The target is an EVE domain-containing protein from Hyphomicrobiales.

Target sequence: MPDVSVYVFSSKNITNIWAGYGAETWAVAIGSETTNKGKKTKAAKMPVGSFGLLYCEPWKAFTVPFVTCSEADPLNTESEIWEGQWMLPFRFRALGSPRHRLAGHEILSLPGAKERGTTNYANYLTVQGNFAFQPSSIDQRDWHALVSQLVGK

Starting nanobody, numbered sequentially along the chain: EVKLVESGGGLVQPGGSLRLSCAASGRRFRTIQSGWYRQTPGKQRDLVAGIPGDVELYYGDSVKGRFTISRDNTKNTVYLQMNSLKPEDTAVYYCAAIIREGSRRHVRRYWGQGTQVTVSS

Co-folded model of the target and the binder:
């Protein structure tokens, strides 16, 4: 079975999750010049039509599967959806809302994660902010199950 | 340009009720999402209740069963009915909305100016 690339973006702020979902827009924190250069390089590799997923740190849960509708813009910042300025904005089409969530530990029960012997879900779906725009490679069955649960009924 | 105007805040005793209103006005806009947020000094704004879609509702754990969010689309107004108020509900309450103006390129978040709710004996 071919693997699926999934871009995970994390937030420490529940209100930013809802706002990003509502605007169908995401962007990432501005850091040091070195960190920003790294983010720009990784972001340039994310094509339109990429699969994405949000992770809400306060919930320790995944939410809002999406498909990108634009590339990340290295020449722009987002300043109207969230407080402050955020870099590398991109647009997406949400497949589910923040009302539907999958706890991080539940990732370990998915077929592909089990077959790989995954014991830490962050090794399967990368949630660390330093890894923004770095795709996770997961089993296609797991992506389908994840989306099915997060679209809801 | 769209404008959000909150009303209904004030001083109440513990156990009391208040009804907040948030009227949206402007030309050729569509509200995508609405929410009520609250903020105490020194903290970030917290989402209290939201209407992320036409029929789905969200409530923060601390207000479930006590607060009810609703919308009147004919008046472009969102309400927050707050019952069984506690001192810890004291905060500035902000109405917020994600709004599309004309084209899809004009999607942005609007905030009201806030209304004070004080719960004190």

None of these binders has been made or assayed; all structures and binding effects are predictions.

## Candidate 1: Arg109→Lys

The first replacement shortens a basic side chain in the binder's CDR3. The starting nanobody cannot be placed reliably on the target, so Arg109 has no assignable partners. The candidate ranks worse, and the parent sequence is kept. The binding mode is still unresolved with lysine.

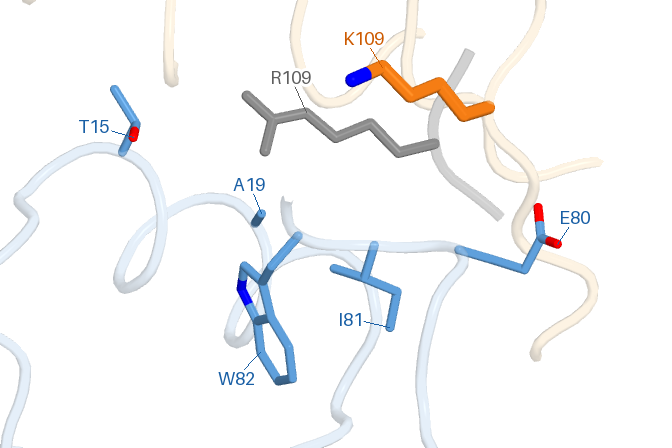
Arg109→Lys near target Thr15, Ala19, Glu80, Ile81 and Trp82, with the old side chain gray, the new one orange and target residues blue. Each close-up shows one of several predicted models, with close polar atoms joined by dashes; the description keeps to bonds found in a majority of the models.

## Candidate 2: Ile32→His

In CDR1, an isoleucine of uncertain surroundings gives way to a polar ring. Histidine underperforms in silico and is dropped. Neither model is dependable enough to show why.

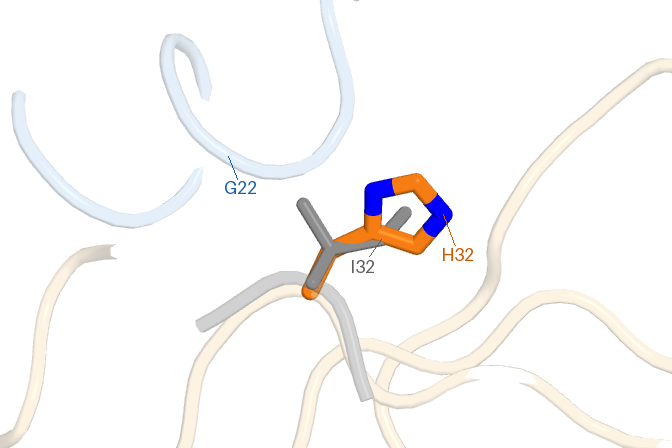
Ile32→His beside target Gly22.

## Candidate 3: Arg109→Trp

A large aromatic ring takes the place of the binder's still unplaced Arg109. This candidate comes out behind the parent sequence in the prediction. No clear binding mode emerges, so removing the charge is apparently not enough.

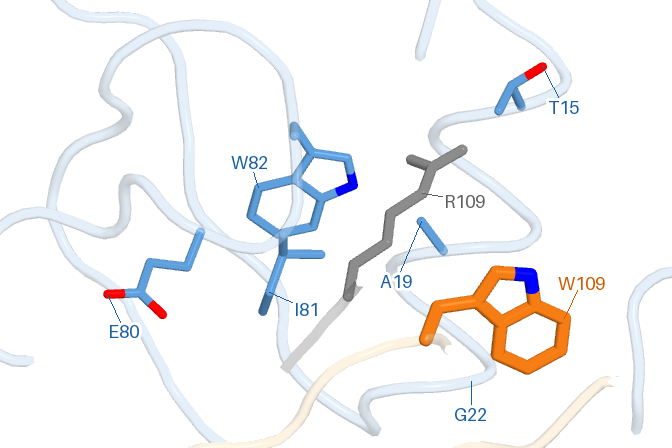
Arg109→Trp with target Thr15, Ala19, Gly22, Glu80, Ile81 and Trp82.

## Candidate 4: Arg108→Tyr

The neighboring CDR3 arginine, whose partners are also undefined, becomes a neutral aromatic residue. Predicted affinity falls, and arginine stays. The complex remains too uncertain for a structural explanation.

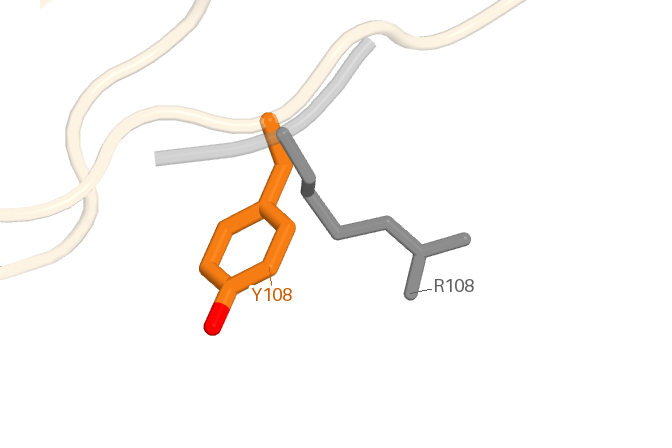
Arg108→Tyr, with the old binder superimposed on the new pose and no target residue near enough to draw.

## Candidate 5: Glu56→Thr

Glu56 in CDR2, likewise without reliable contacts, trades its carboxylate for a short hydroxyl-bearing side chain. The replacement is predicted to destabilize the complex and is discarded. With the binder's placement unsettled, no particular lost interaction can be blamed.

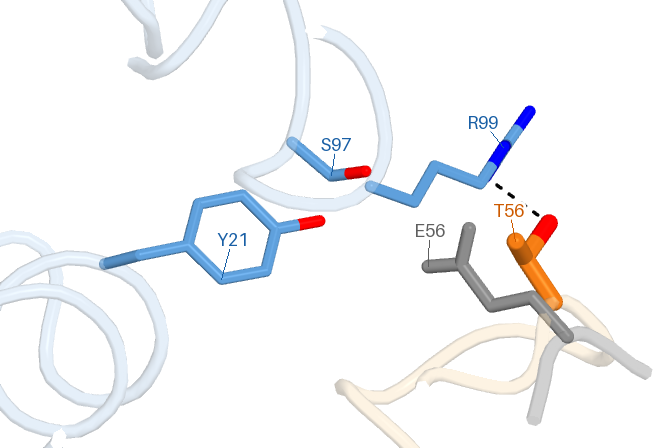
Glu56→Thr near target Tyr21, Ser97 and Arg99.

## Candidate 6: Arg109→Met

Methionine, flexible and nonpolar, replaces Arg109 of the unplaced starting binder. The candidate ranks better and becomes the parent sequence.

The model now settles on a binding mode. Met109 lies against target Ala19 and Ile81, and its backbone forms a hydrogen bond with that of target Glu80. Because this bond needs no particular side chain, the preference probably comes from packing: a small hydrophobic patch would suit methionine better than charged arginine and lysine or bulky tryptophan.

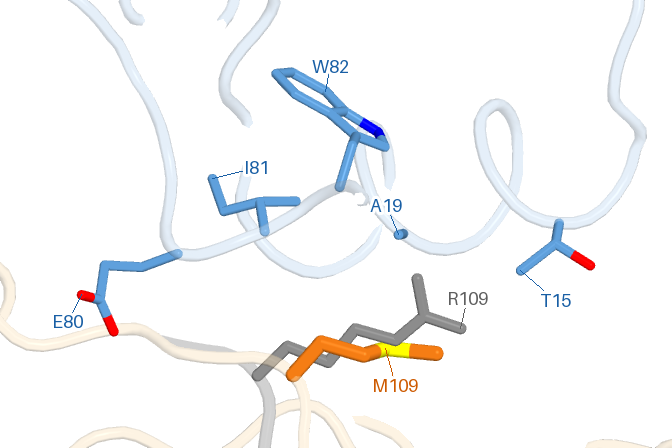
Arg109→Met among target Thr15, Ala19, Glu80, Ile81 and Trp82.

## Candidate 7: Val107→Pro

Val107 in CDR3 rests on Ala23 in a target helix. With proline in its place, predicted affinity rises, and the replacement is carried forward.

Proline keeps the same partner. Next door, binder His106 gains packing on target Thr25 and a hydrogen bond to target Glu78, while binder Trp111 leaves target Thr15. The proline ring restricts the backbone and may hold the loop in a shape that fits this surface.

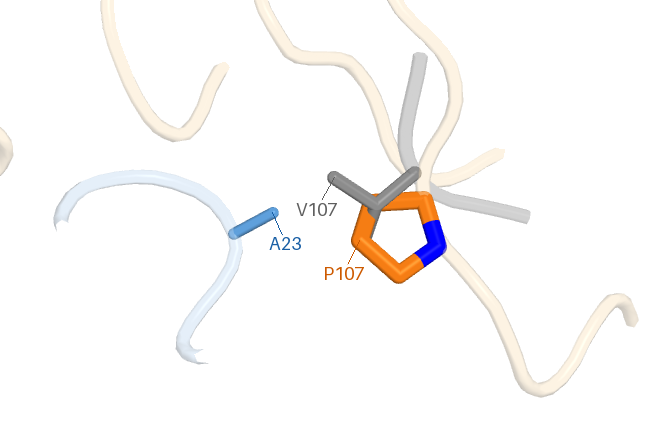
Val107→Pro beside target Ala23.

## Candidate 8: Tyr58→Leu

Tyr58 in CDR2, which leans on target Trp18, is exchanged for a smaller aliphatic residue. Leucine outperforms it in silico and enters the parent sequence. It contacts target Pro98 as well as Trp18, suggesting that a compact branched side chain fits between these nonpolar rings more easily than a phenol does.

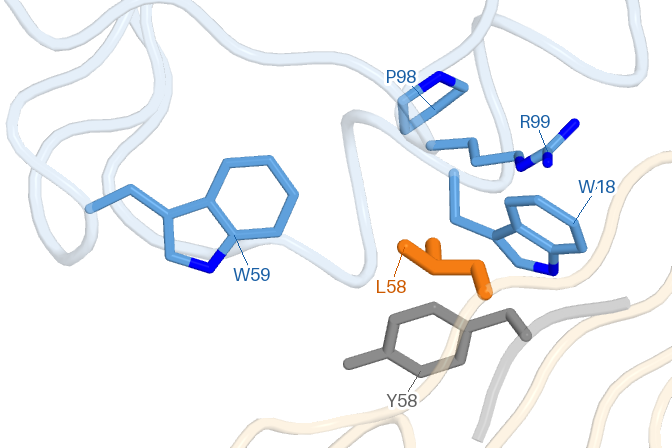
Tyr58→Leu with target Trp18, Trp59, Pro98 and Arg99.

## Candidate 9: Pro52→Thr

Threonine replaces a CDR2 proline that only grazes target Trp18. This candidate comes out ahead in the prediction and is adopted.

Thr52 merely brushes target Trp18 and Tyr21, which explains little. Elsewhere, binder Glu56 comes to rest against target Arg99, and binder Leu47 shifts from target Ile14 to Thr15. Releasing the proline constraint may let nearby residues seat themselves better.

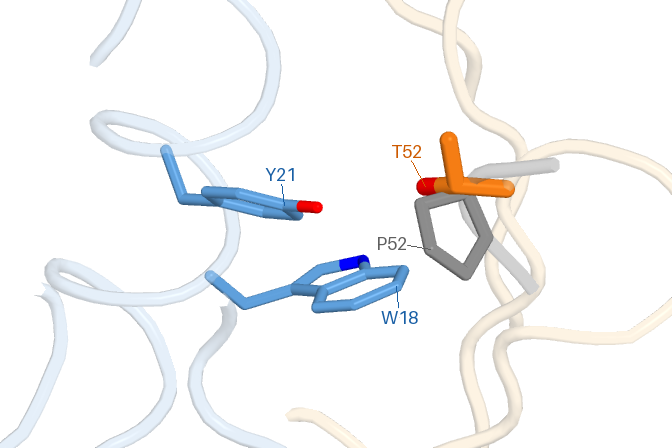
Pro52→Thr near target Trp18 and Tyr21.

## Candidate 10: Arg108→Lys

Binder Arg108 now lies along target Glu80 and forms a salt bridge with it. Substituting lysine leaves predicted affinity about level, so arginine is retained. Lysine preserves the packing and positive charge but loses the salt bridge, which suggests that this particular ion pair adds little.

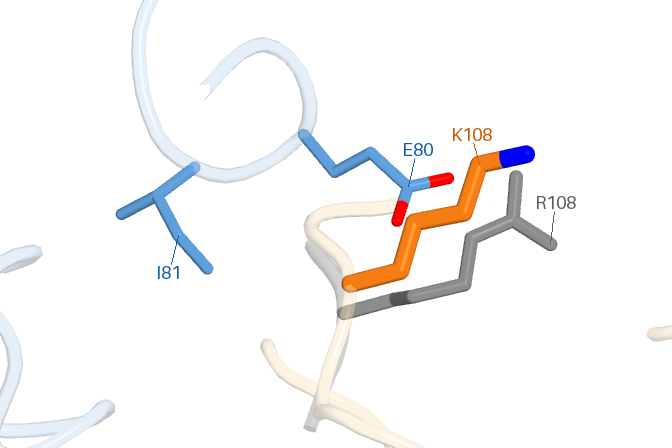
Arg108→Lys beside target Glu80 and Ile81.

## Candidate 11: Ser103→Pro

Ser103, a CDR3 residue with no persistent target contact, becomes proline. The ranking hardly moves, and the parent sequence stands. Proline does not engage the target either, while binder Lys64 approaches the like-charged target Arg101. Stiffening this part of the loop seems to offer no net benefit.

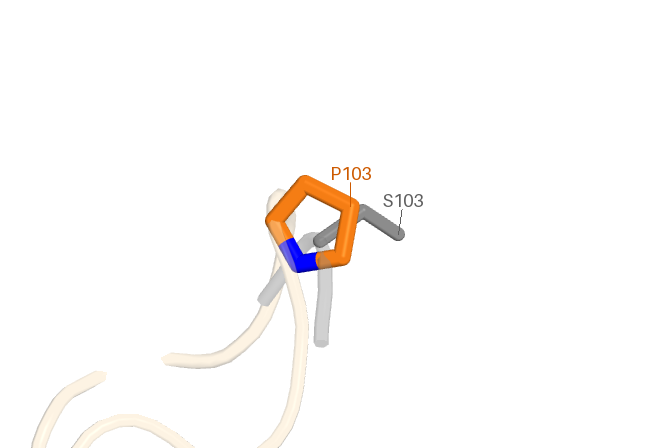
Ser103→Pro, with no target residue close enough to show.

## Candidate 12: Leu57→Ile and Ile98→Leu

Two binder residues switch to their isomers: Leu57 in CDR2, which skims target Arg99, and Ile98 in CDR3, which sits on target Ala23. Together the replacements are predicted to stabilize the complex, and both are kept.

Ile57 remains peripheral, whereas Leu98 spreads across target Gly22, Ala23 and Ile81. Binder Ile32 takes over from binder Gln33 against target Gly22. In the framework, Gln44 gains a hydrogen bond to target Asn13, and Arg45 a backbone hydrogen bond to target Thr15. Broader packing by Leu98 is a plausible cause, but neither replacement is examined alone.

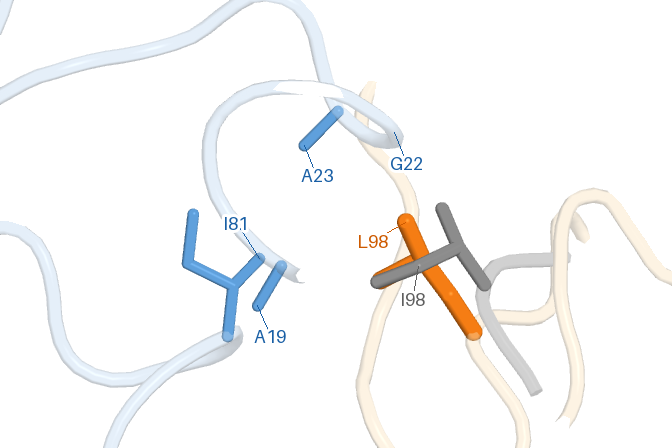
Ile98→Leu among target Ala19, Gly22, Ala23 and Ile81.

## Candidate 13: His106→Ser

His106 in CDR3 touches target Thr25, Glu78 and Glu80 and is hydrogen-bonded to Glu78. A candidate with serine here ranks about the same and is not adopted. Serine keeps none of these contacts, but binder Arg105 also moves away from target Arg91. Reduced repulsion may offset the loss, or the histidine may simply contribute little.

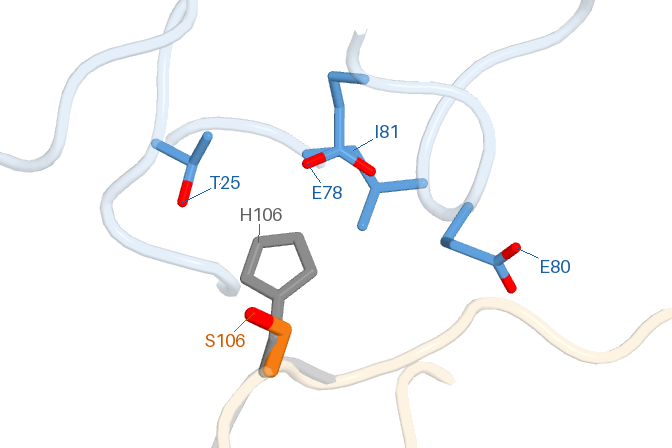
His106→Ser with target Thr25, Glu78, Glu80 and Ile81.

## Candidate 14: Leu98→Thr and Arg104→His

Both replacements fall in CDR3, where Leu98 covers target Gly22, Ala23 and Ile81 and Arg104 has no lasting partner. Predicted affinity falls, and the pair is set aside.

Thr98 reaches only target Ala23, and His104 stays unengaged. Binder Met109 loses its packing on target Ala19, as does binder His106 on target Glu78. In exchange, binder Gln33 regains target Gly22 and binder Arg105 parts from target Arg91. A shorter, more polar residue at 98 probably loosens the hydrophobic cluster, although a role for His104 cannot be excluded.

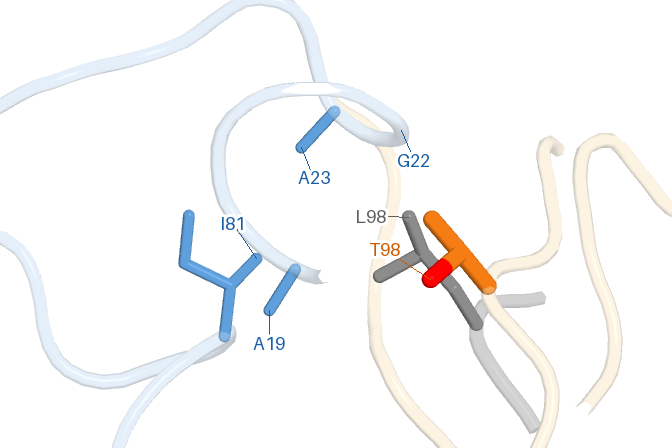
Leu98→Thr near target Ala19, Gly22, Ala23 and Ile81.

## Candidate 15: Arg108→Lys

This replacement recurs in the updated parent sequence, where Arg108 still pairs with target Glu80. The prediction is again essentially a tie, and arginine remains. Lysine once more lies against the glutamate without a salt bridge, supporting the inference that the bridge is dispensable.

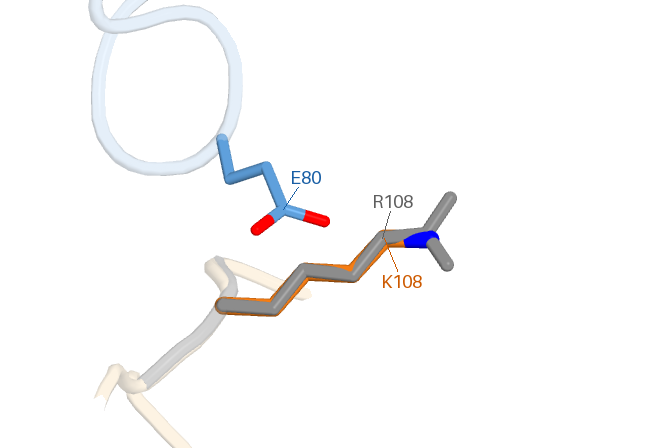
Arg108→Lys next to target Glu80.

## Candidate 16: His106→Gly

Glycine removes the binder side chain that meets target Thr25, Glu78 and Glu80. The candidate performs on a par with the parent sequence in silico and is not carried forward. As with serine, the contacts vanish and binder Arg105 separates from target Arg91. Well connected as it looks, the histidine appears to bring little net advantage.

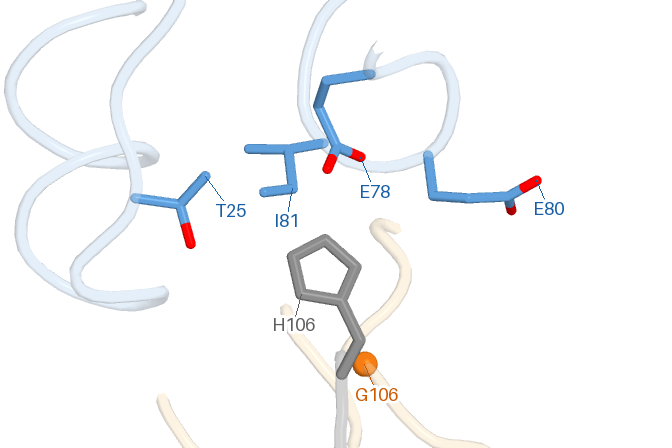
His106→Gly with target Thr25, Glu78, Glu80 and Ile81.

## Candidate 17: Gly50→Tyr

Gly50 in CDR2 makes only glancing contact with target Trp18, and tyrosine adds a large ring there. The candidate ranks far worse, so glycine stays.

Tyr50 presses on target Thr15 and Trp18, and binder Tyr37 gains a hydrogen bond to that threonine. However, binder Gln33, Gln44 and Arg45 lose hydrogen bonds to target Trp18, Asn13 and Thr15, respectively. The ring probably acts as a wedge where glycine allows a close approach.

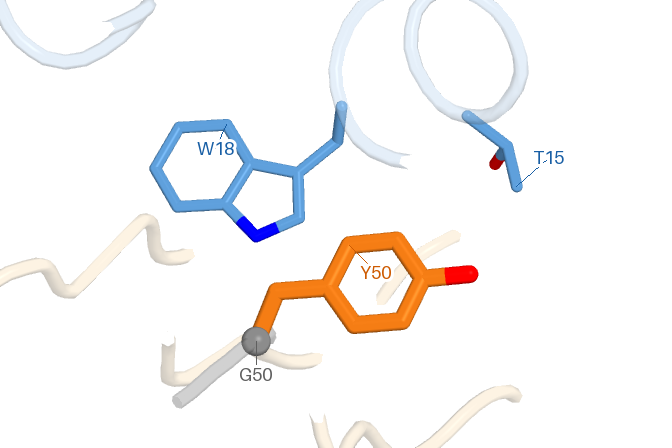
Gly50→Tyr beside target Thr15 and Trp18.

## Candidate 18: Leu58→Phe and Met109→Leu

Binder Leu58 by now contacts target Ile14, Trp18, Pro98 and Arg99, while binder Met109 spans target Ala19 and Ile81. With phenylalanine and leucine in their respective places, the candidate comes out behind in the prediction and is dropped.

Phe58 picks up target Trp59 but gives up Ile14 and Arg99. Leu109 holds target Ile81 and the backbone bond to Glu80 but misses Ala19. Binder Thr52, Glu56 and Leu98 gain contacts with target Tyr21, Ser97 and Ala19, respectively. Meanwhile, binder Ile32 leaves target Gly22, and framework Gln44 and Leu47 lose hydrogen bonds to target Asn13 and Thr15. Both replacements remain hydrophobic, so shape is the likely problem, at either position or both.

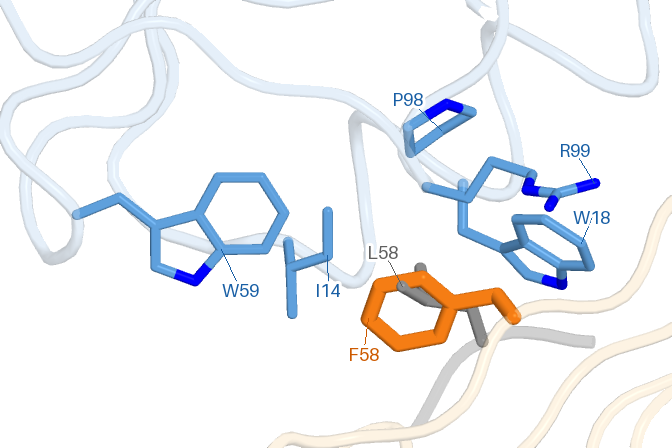
Leu58→Phe among target Ile14, Trp18, Trp59, Pro98 and Arg99.

## What the predictions favor

Candidate 12 is the best overall, ranking far better than the start and giving a confidently modelled interface. It carries Pro52→Thr, Leu57→Ile, Tyr58→Leu, Ile98→Leu, Val107→Pro and Arg109→Met.

Final sequence: EVKLVESGGGLVQPGGSLRLSCAASGRRFRTIQSGWYRQTPGKQRDLVAGITGDVEILYGDSVKGRFTISRDNTKNTVYLQMNSLKPEDTAVYYCAALIREGSRRHPRMYWGQGTQVTVSS

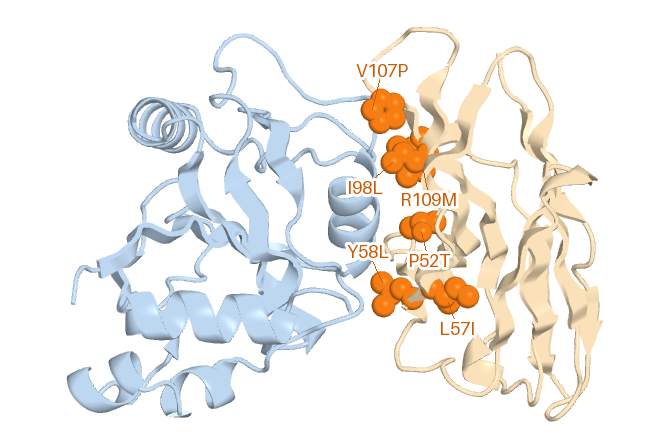
The final complex, with the target pale blue, the binder pale orange and side chains that differ from the start as orange spheres.

The predictions favor medium-sized nonpolar side chains on two target patches. Over target Ala19, Gly22, Ala23 and Ile81, CDR3 does best with Met109, Pro107 and probably Leu98. Between target Trp18 and Pro98, CDR2 does best with Leu58, with threonine preferred to proline at nearby position 52.

Polar contacts surround this modelled core. Binder Gln33 hydrogen-bonds to target Trp18, and the framework to target Asn13 and Thr15. Binder Glu56 and Asp61 form salt bridges with target Arg99 and Arg101, respectively, although their individual worth is not established. Binder positions 103, 106 and 108 tolerate the replacements tried once the binding mode is defined.

The predictions disfavor a positive charge or a large ring at binder position 109 and, less certainly, aromatics at 58 or a small polar residue at 98. They weigh most heavily against tyrosine at 50, where glycine appears to leave room for the target's helix.